Tuning a nanobody against a death-on-curing family toxin

A glutamate projects from a helix at this site, with an acidic neighbor one turn away and a stretch of nonpolar side chains alongside. The target is a type II toxin-antitoxin system death-on-curing family toxin from Verrucomicrobiota, possibly a single domain of it, and the binder is a nanobody. Nobody has measured binding here; every structure and outcome comes from a model that predicts structures.

The target sequence: MKPTPDDCVHLTIEIVLEIHSEALKNFGGSPAIRDEGLLASAVFAPQSTFGGKSPFTDIIEVAAAYLFYLCGNHPFVDGNKRTAMAAAIVFLRLNGIETKPDSANWEKLVLDVAAGRIDRATTTARLRKLVRIG

The starting nanobody: QVQLQESGGGLVEAGGSLRLSCLGSGLVSRLLSMGWFRQAPGKEREFVASISLIFGSTNYADSVKGRFTISRDNAKNTVYLQMSSLKPEDTAVYYCAGRDQYKNYVWGQGTQVTVSS

The predicted pose of the binder on its target:
């Protein structure tokens, strides 16, 4: 059974930093954090609860929140888009959901989010097309 | 719960080759990396090699660099250690390990590798 937003495994700050380090390994760039507060905000927003319950409908929506807030908050000097994409993929994998290797559609999604062209609901809808139906 | 099972250990002559396998079962999706450690008699367990299950990047201890290769078969949840140019100093119990996002490790039971002169 797939987890729900109320019982899924969430990312830690430490794993997001590890993901960031890996994203820079093959691409280069500064490892510096631009804004620690915006990093914390982006990682914890997908984990928020209202009255002890997640406001998200399913874990694809949670994954989209990681992608959306990491991209939008731009917490690193370099590697924000790659980190945001990889964080969503890692979150999904931790929760038993594999993603498609469609690199062109992943790139387009991440660019649209980073440019502010699409909202979180649209980000979620496009992300659903990038997961494998198990 | 994740379980790791090593295979492929044995006796081999110096200069020879051996391939170790590590099969993961259970909640393998919770692991971010898998790798190998070894422990010779009277010594502390030491890192040998690792592979990221997310990015595929590899790391090696200096003592095995250029002689050992770690690889992964995603479809079979299996990680391999190809050991070449083996030396008596490589004699040890080899442990498969997996690491989750909290830096918790899960360990296999170990497989003996003995390199004779």
């Amino acid at each position: 059974m797939k987890p729900t937003p109320d019982d899924c495994v969430h990312l830690t700050i430490e794993i997001v930093l590890e993901i960031h380090s890996e994203a820079l390994k093959n691409f280069g760039g500064s490892p510096a954090i631009r804004d620690e507060g915006l990093l914390a905000s982006a990682v914890f927003a997908p984990q928020s609860t209202f009255g002890g319950k997640s406001p998200f409908t399913d874990i694809i929506e949670v994954a989209a929140a990681y992608l959306f807030y990491l991209c939008g908050n731009h917490p690193f000097v370099d590697g924000n888009k790659r980190t945001a994409m990889a964080a969503a993929i890692v979150f999904l994998r931790l929760n038993g959901i594999e993603t498609k290797p469609d690199s062109a559609n992943w790139e387009k999604l991440v660019l649209d989010v980073a440019a502010g062209r699409i909202d979180r609901a649209t980000t979620t809808a496009r992300l659903r097309k990038l997961v494998r139906i198990g | 719960q994740v379980q790791l099972q090593e295979s492929g250990g044995g006796l081999v002559e110096a200069g020879g080759s051996l391939r170790l396998s590590c099969l993961g079962s259970g909640l393998v999706s919770r692991l971010l990396s898998m790798g190998w450690f070894r422990q010779a008699p009277g010594k502390e367990r030491e890192f040998v090699a690792s592979i990221s299950l997310i990015f595929g990047s590899t790391n090696y201890a200096d003592s095995v660099k250029g002689r050992f290769t770690i690889s992964r078969d995603n479809a079979k949840n299996t990680v391999y250690l190809q050991m070449s140019s083996l030396k008596p100093e490589d004699t040890a119990v080899y442990y498969c390990a997996g690491r989750d996002q909290y830096k918790n490790y899960v360990w296999g039971q170990g497989t003996q590798v003995t390199v004779s002169s």

Numbering runs sequentially along each chain rather than by an antibody scheme. At the start, the binder's CDR1 lies against target R93 and L94. From CDR2, I54 and F55 cover target I19, E22, A86, V90 and R93, while CDR3 reaches target H10, T12, I15 and E18. Each candidate is made from the best design so far and compared with it.

1. Y102L, in CDR3, is predicted to impair binding. The tyrosine rests against target T12, whereas leucine finds no lasting contact, and the binder's neighboring Q101 loses its hydrogen bond to the T12 backbone. A shorter, branched side chain apparently cannot stand in for the ring, so Y102 stays.

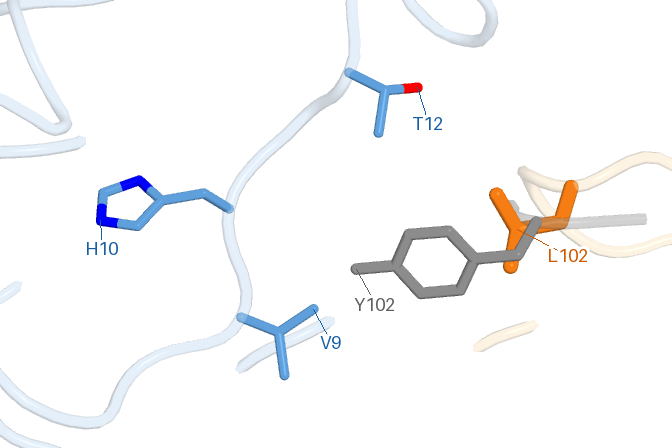
Y102L beside target V9, H10 and T12, with the old side chain gray, the new one orange and target residues blue. Throughout, dashed lines are the polar contacts of just the one model drawn; some don't hold up in repeat predictions, and the text doesn't count them.

2. R30V, in CDR1, is computed to be favorable. The arginine lies against target V9 and hydrogen-bonds to the L94 backbone, while valine only grazes L94. The gains come in the binder's CDR2, where S52 and the F55 backbone now hydrogen-bond to target E22, and the L53 backbone to target R93. Removing a long side chain may let that loop seat better. V30 is carried forward.

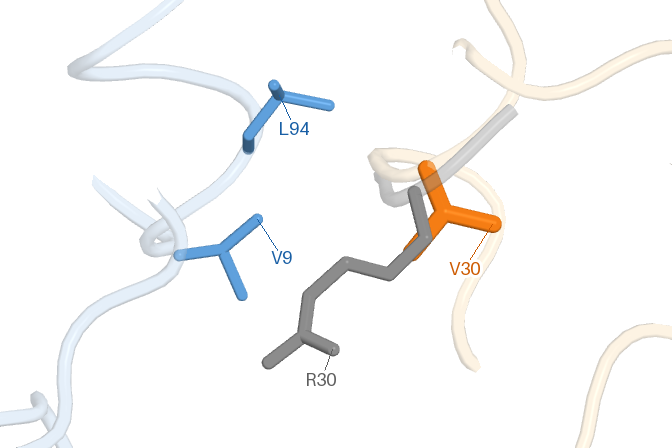
R30V shown with target V9 and L94.

3. With Y102N, predicted binding is much weaker. Asparagine gives up the tyrosine's contact with target T12 and makes no stable one of its own. Over in CDR2, binder S57 also loses its packing and backbone hydrogen bond with target E22. A small polar group seems no substitute for the aromatic surface, and the swap is dropped.

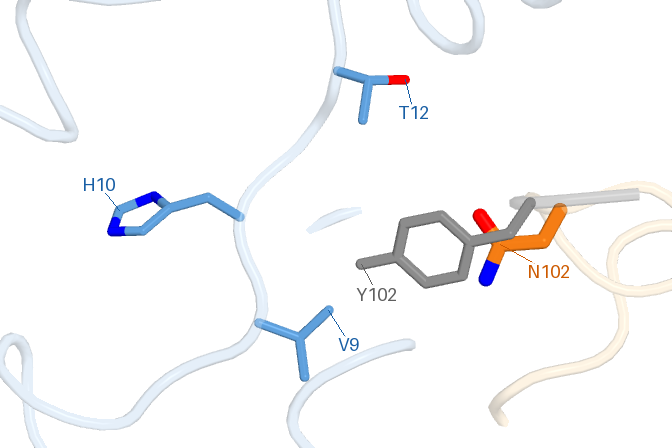
Y102N near target V9, H10 and T12.

4. R99Y, in CDR3, makes the nanobody far less likely to bind, by the model. The arginine forms a salt bridge with target E18, which a neutral tyrosine cannot reproduce. The model cannot place this candidate reliably, so there are no new contacts to interpret, though the lost charge is a reasonable suspect. R99 remains.

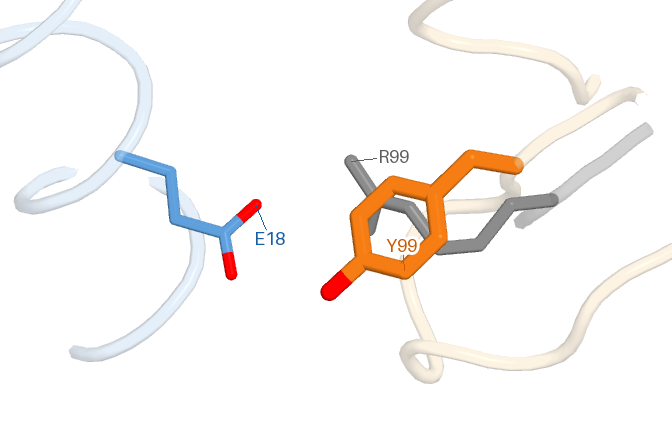
R99Y together with target E18.

5. Q101L, also in CDR3, is predicted to stabilize the complex. Glutamine hydrogen-bonds to the backbone of target H10 and T12 and leans on I15; leucine instead nestles against I15, V90 and L94, a nonpolar patch that plausibly suits it better.

The nanobody shifts as well. Its L32 moves from target I15 to E18, I54 picks up target A86, and F55 picks up target R82. The backbone hydrogen bonds from binder L31 to target R93 and from binder F55 to target E22 disappear. L101 joins V30 in the best design so far.

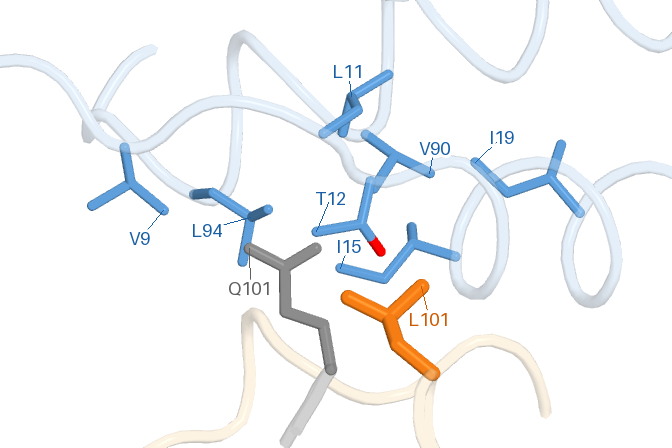
Q101L among target V9, L11, T12, I15, I19, V90 and L94.

6. R99N is computed to be unfavorable. In the shifted pose the arginine forms salt bridges with both target E18 and E22, although it sits near the like charge of target K25. Asparagine only brushes these residues, and a new contact between binder F55 and target F27 does not compensate. Pairing with the glutamates appears to be worth the nearby lysine, so arginine is retained.

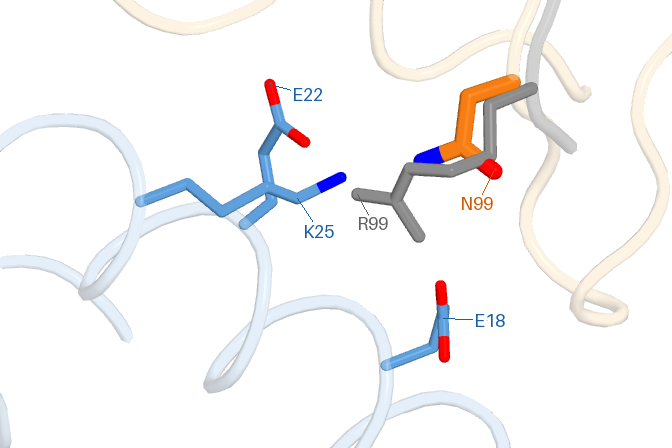
R99N with target E18, E22 and K25.

7. S52H, in CDR2, is predicted to destabilize the complex substantially. Locally it looks fine: histidine hydrogen-bonds to target E22 as serine does, and adds packing against it. But binder L32, I54 and L101 lose their contacts with target E18, V90 and I15, respectively, while binder F55 gains target F27. The rigid ring may fit only by displacing the rest of the interface. The candidate is set aside.

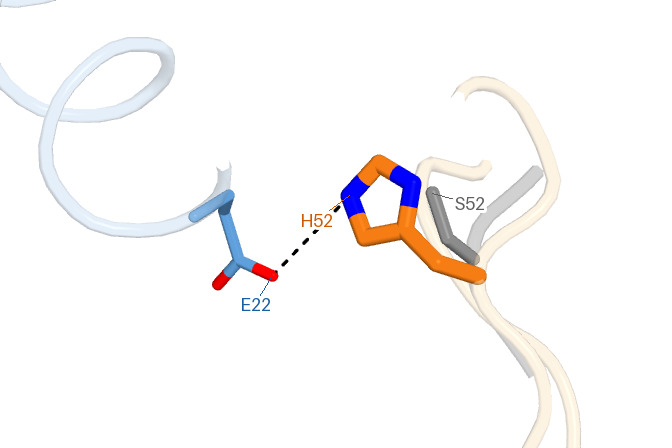
S52H next to target E22.

8. For Y102R, predicted binding is far weaker. Since the pose shifted, the tyrosine has been lying against target I15. Arginine abandons that contact and only skims target E18, without forming a salt bridge; binder F55 again reaches target F27. An acidic residue nearby does not seem to make a positive charge worth the loss of the ring. Y102 stays.

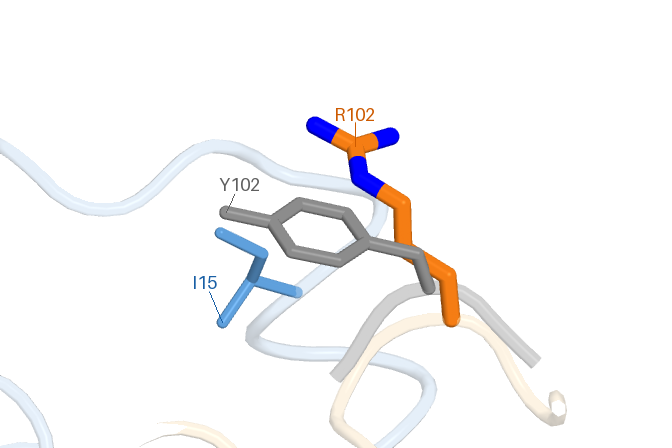
Y102R alongside target I15.

9. K103E, in CDR3, is predicted to impair binding severely. The lysine rests against target E18, and glutamate does the same but brings a negative charge up to another negative charge. With the packing preserved, repulsion is the likeliest explanation. The lysine is kept.

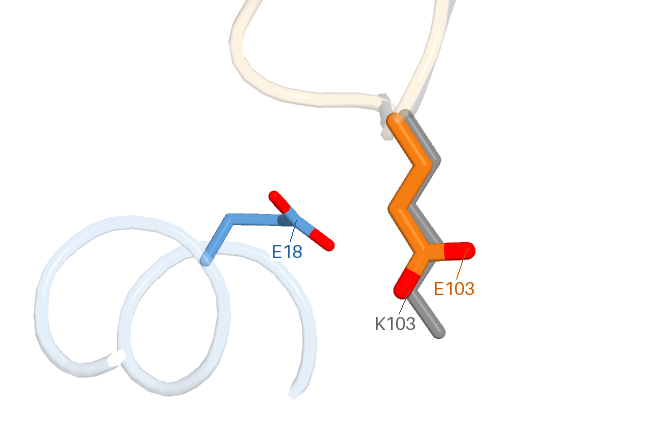
K103E shown with target E18.

10. S57N, in CDR2, leaves predicted binding about the same. Serine makes only glancing contact with target N26, whereas asparagine hydrogen-bonds to its backbone and lies against both N26 and F27. Binder F55 also gains target F27. The contacts do not explain why these additions to a target loop bring no benefit, and S57 is kept.

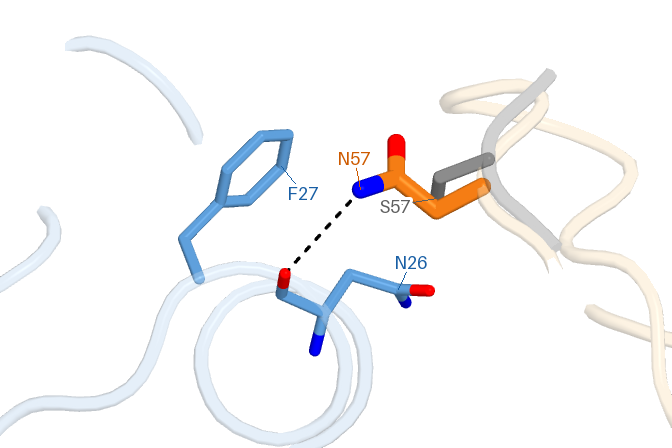
S57N beside target N26 and F27.

11. S52Q makes the nanobody more likely to bind, by the model. Serine hydrogen-bonds to the side chain of target E22; glutamine does so too, while also bonding to the E22 backbone and packing against the residue. The main loss is the bond from the binder's L53 backbone to target R93. Glutamine's flexibility may let it engage E22 more fully without the disruption seen with histidine. Q52 is carried forward with V30 and L101.

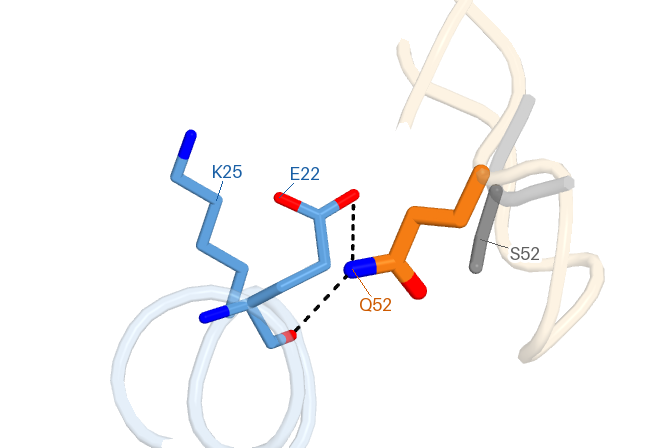
S52Q with target E22 and K25.

12. S33R, in CDR1, is computed to be unfavorable. Serine scarcely reaches target E22, while arginine forms a salt bridge with it but also approaches the positive charge of target K25. Binder Q52 loses its packing on E22 and its bond to that residue's backbone, and binder L32 comes off target E18. The arginine probably crowds a glutamate that already has good partners. S33 remains.

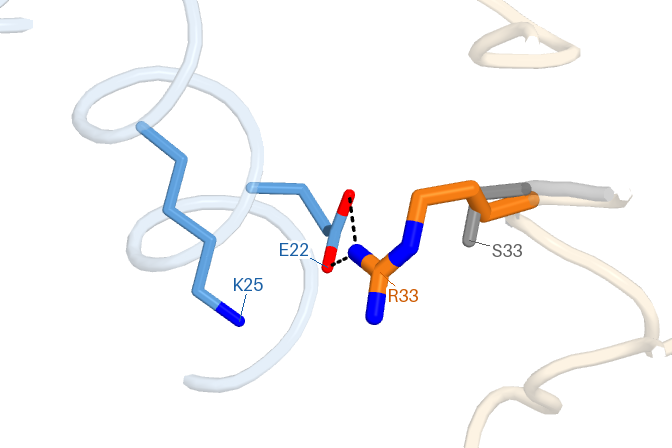
S33R near target E22 and K25.

13. N104R, in CDR3, is computed to be essentially neutral. Neither asparagine nor arginine keeps up any contact with the target, so the added charge presumably has nothing close enough to act on. The best design so far retains N104.

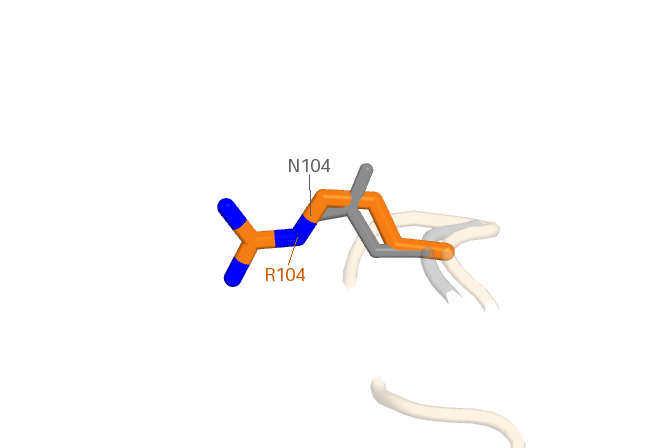
N104R, with no target residue close enough to be drawn.

14. With K103R, predicted binding hardly changes. The lysine's packing against target E18 gives way to an arginine salt bridge with the same residue. Set beside the glutamate swap, this suggests that the sign of the charge matters more than which basic side chain supplies it. K103 stays.

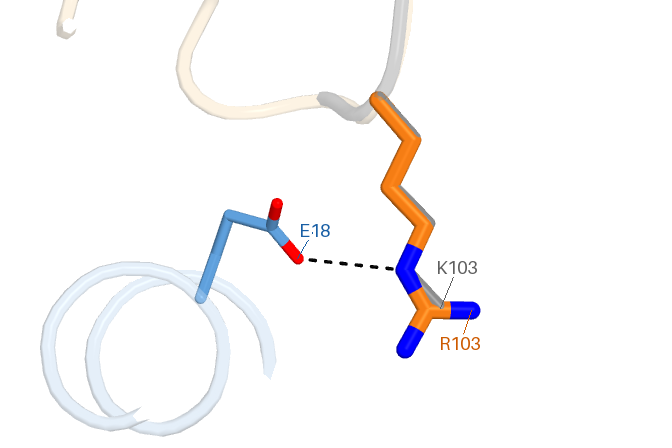
K103R next to target E18.

15. S29E, in CDR1, has no appreciable effect on predicted binding. Serine lies against target R93, and glutamate keeps that contact while extending to target L94. Despite the opposite charges, no salt bridge with R93 appears, which may be why little changes. The swap is not taken up.

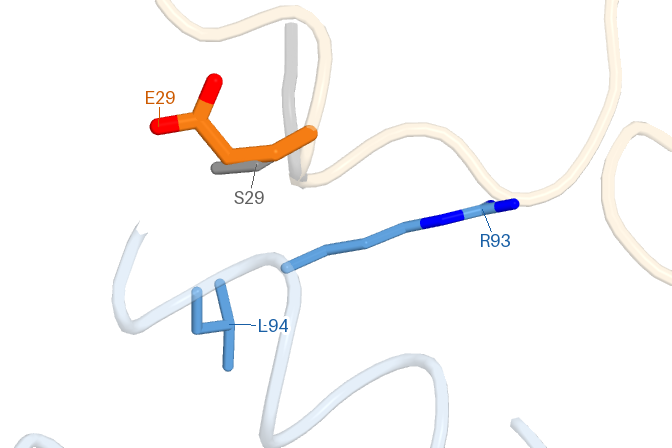
S29E with target R93 and L94.

16. Y102I is predicted to destabilize the complex greatly. Isoleucine fails to hold the tyrosine's contact with target I15. Binder L32 loses target E18, and binder Q52 loses its bond to the target E22 backbone. Binder K103 gains a salt bridge to E18 and F55 gains target F27, but these do not make up the difference. As with leucine, hydrophobicity alone seems insufficient without the tyrosine's reach and shape, so Y102 is retained.

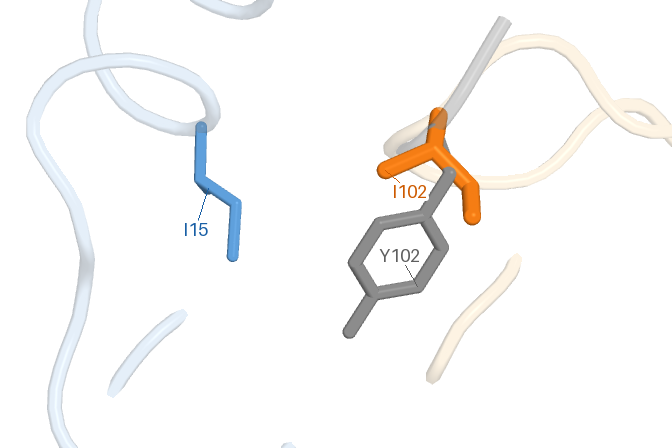
Y102I beside target I15.

17. K103D leaves the nanobody much less likely to bind, by the model. The lysine lies against target E18, but with aspartate the model settles on no trustworthy arrangement of the complex. Repulsion from E18 would fit the glutamate result, although it cannot be seen directly here. The candidate is dropped.

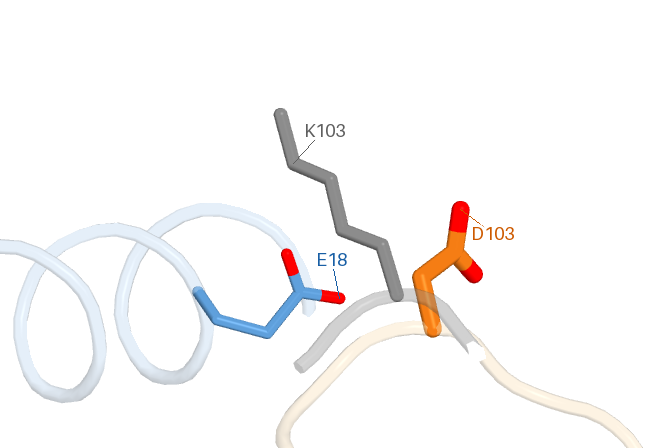
K103D together with target E18.

18. L101F is computed to be strongly unfavorable. Phenylalanine touches the same target residues as leucine: I15, V90 and L94. Across the interface, however, binder Q52 loses its hydrogen bonds to both the side chain and the backbone of target E22, while binder F55 gains target F27. The larger ring may wedge the nanobody out of register, and leucine stays.

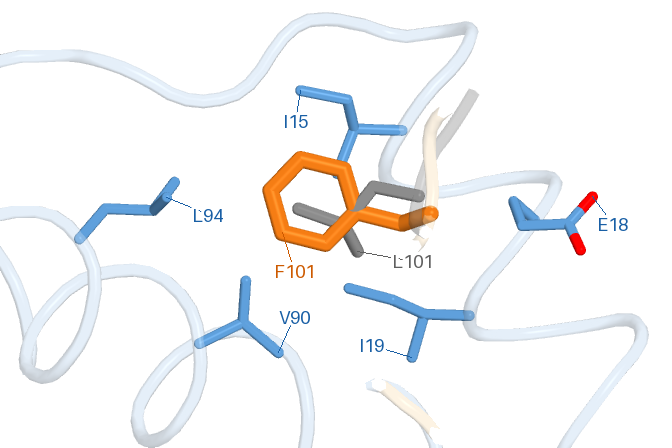
L101F among target I15, E18, I19, V90 and L94.

The best design overall is R30V/S52Q/Q101L. Its predicted binding is much stronger than that of the starting nanobody, and the model is confident about its interface.

The final sequence: QVQLQESGGGLVEAGGSLRLSCLGSGLVSVLLSMGWFRQAPGKEREFVASIQLIFGSTNYADSVKGRFTISRDNAKNTVYLQMSSLKPEDTAVYYCAGRDLYKNYVWGQGTQVTVSS

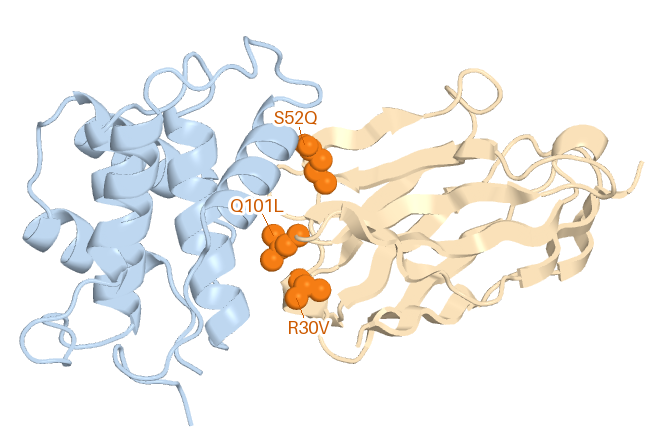
The whole final complex, with the target pale blue, the binder pale orange and side chains that differ from the start as orange spheres.

What this target wants, as far as the predictions go, is complementary charge and hydrogen bonding at its glutamates and a well-fitted side chain on the adjoining nonpolar patch. At target E18 and E22, they favor arginine at binder position 99, a flexible glutamine at 52, and lysine or arginine at 103. For target I15, V90 and L94, they favor leucine at binder position 101, with tyrosine at 102 covering I15; every replacement tried for that tyrosine weakens predicted binding. At binder position 30, valine is preferred to arginine.

The rest of the modelled interface includes binder L32 against target E18 and E22, I54 against target A86 and I89, and F55 against target E22, A23, R82, M85 and A86. Binder N59 hydrogen-bonds to target N26. These binder positions are never varied, so their preferences are unknown. Positions 29, 57 and 104 tolerate the swaps tried without predicted gain.

The predictions argue against acidic side chains at binder position 103, removing the arginine at 99, adding one at 33, and the rings tried at 52 and 101. Contact between binder F55 and target F27 is no sign of progress, since it turns up as a gain only in candidates with unchanged or weaker predicted binding. A new contact is best judged by whether the packing on target I15 and the bonds to target E22 survive it.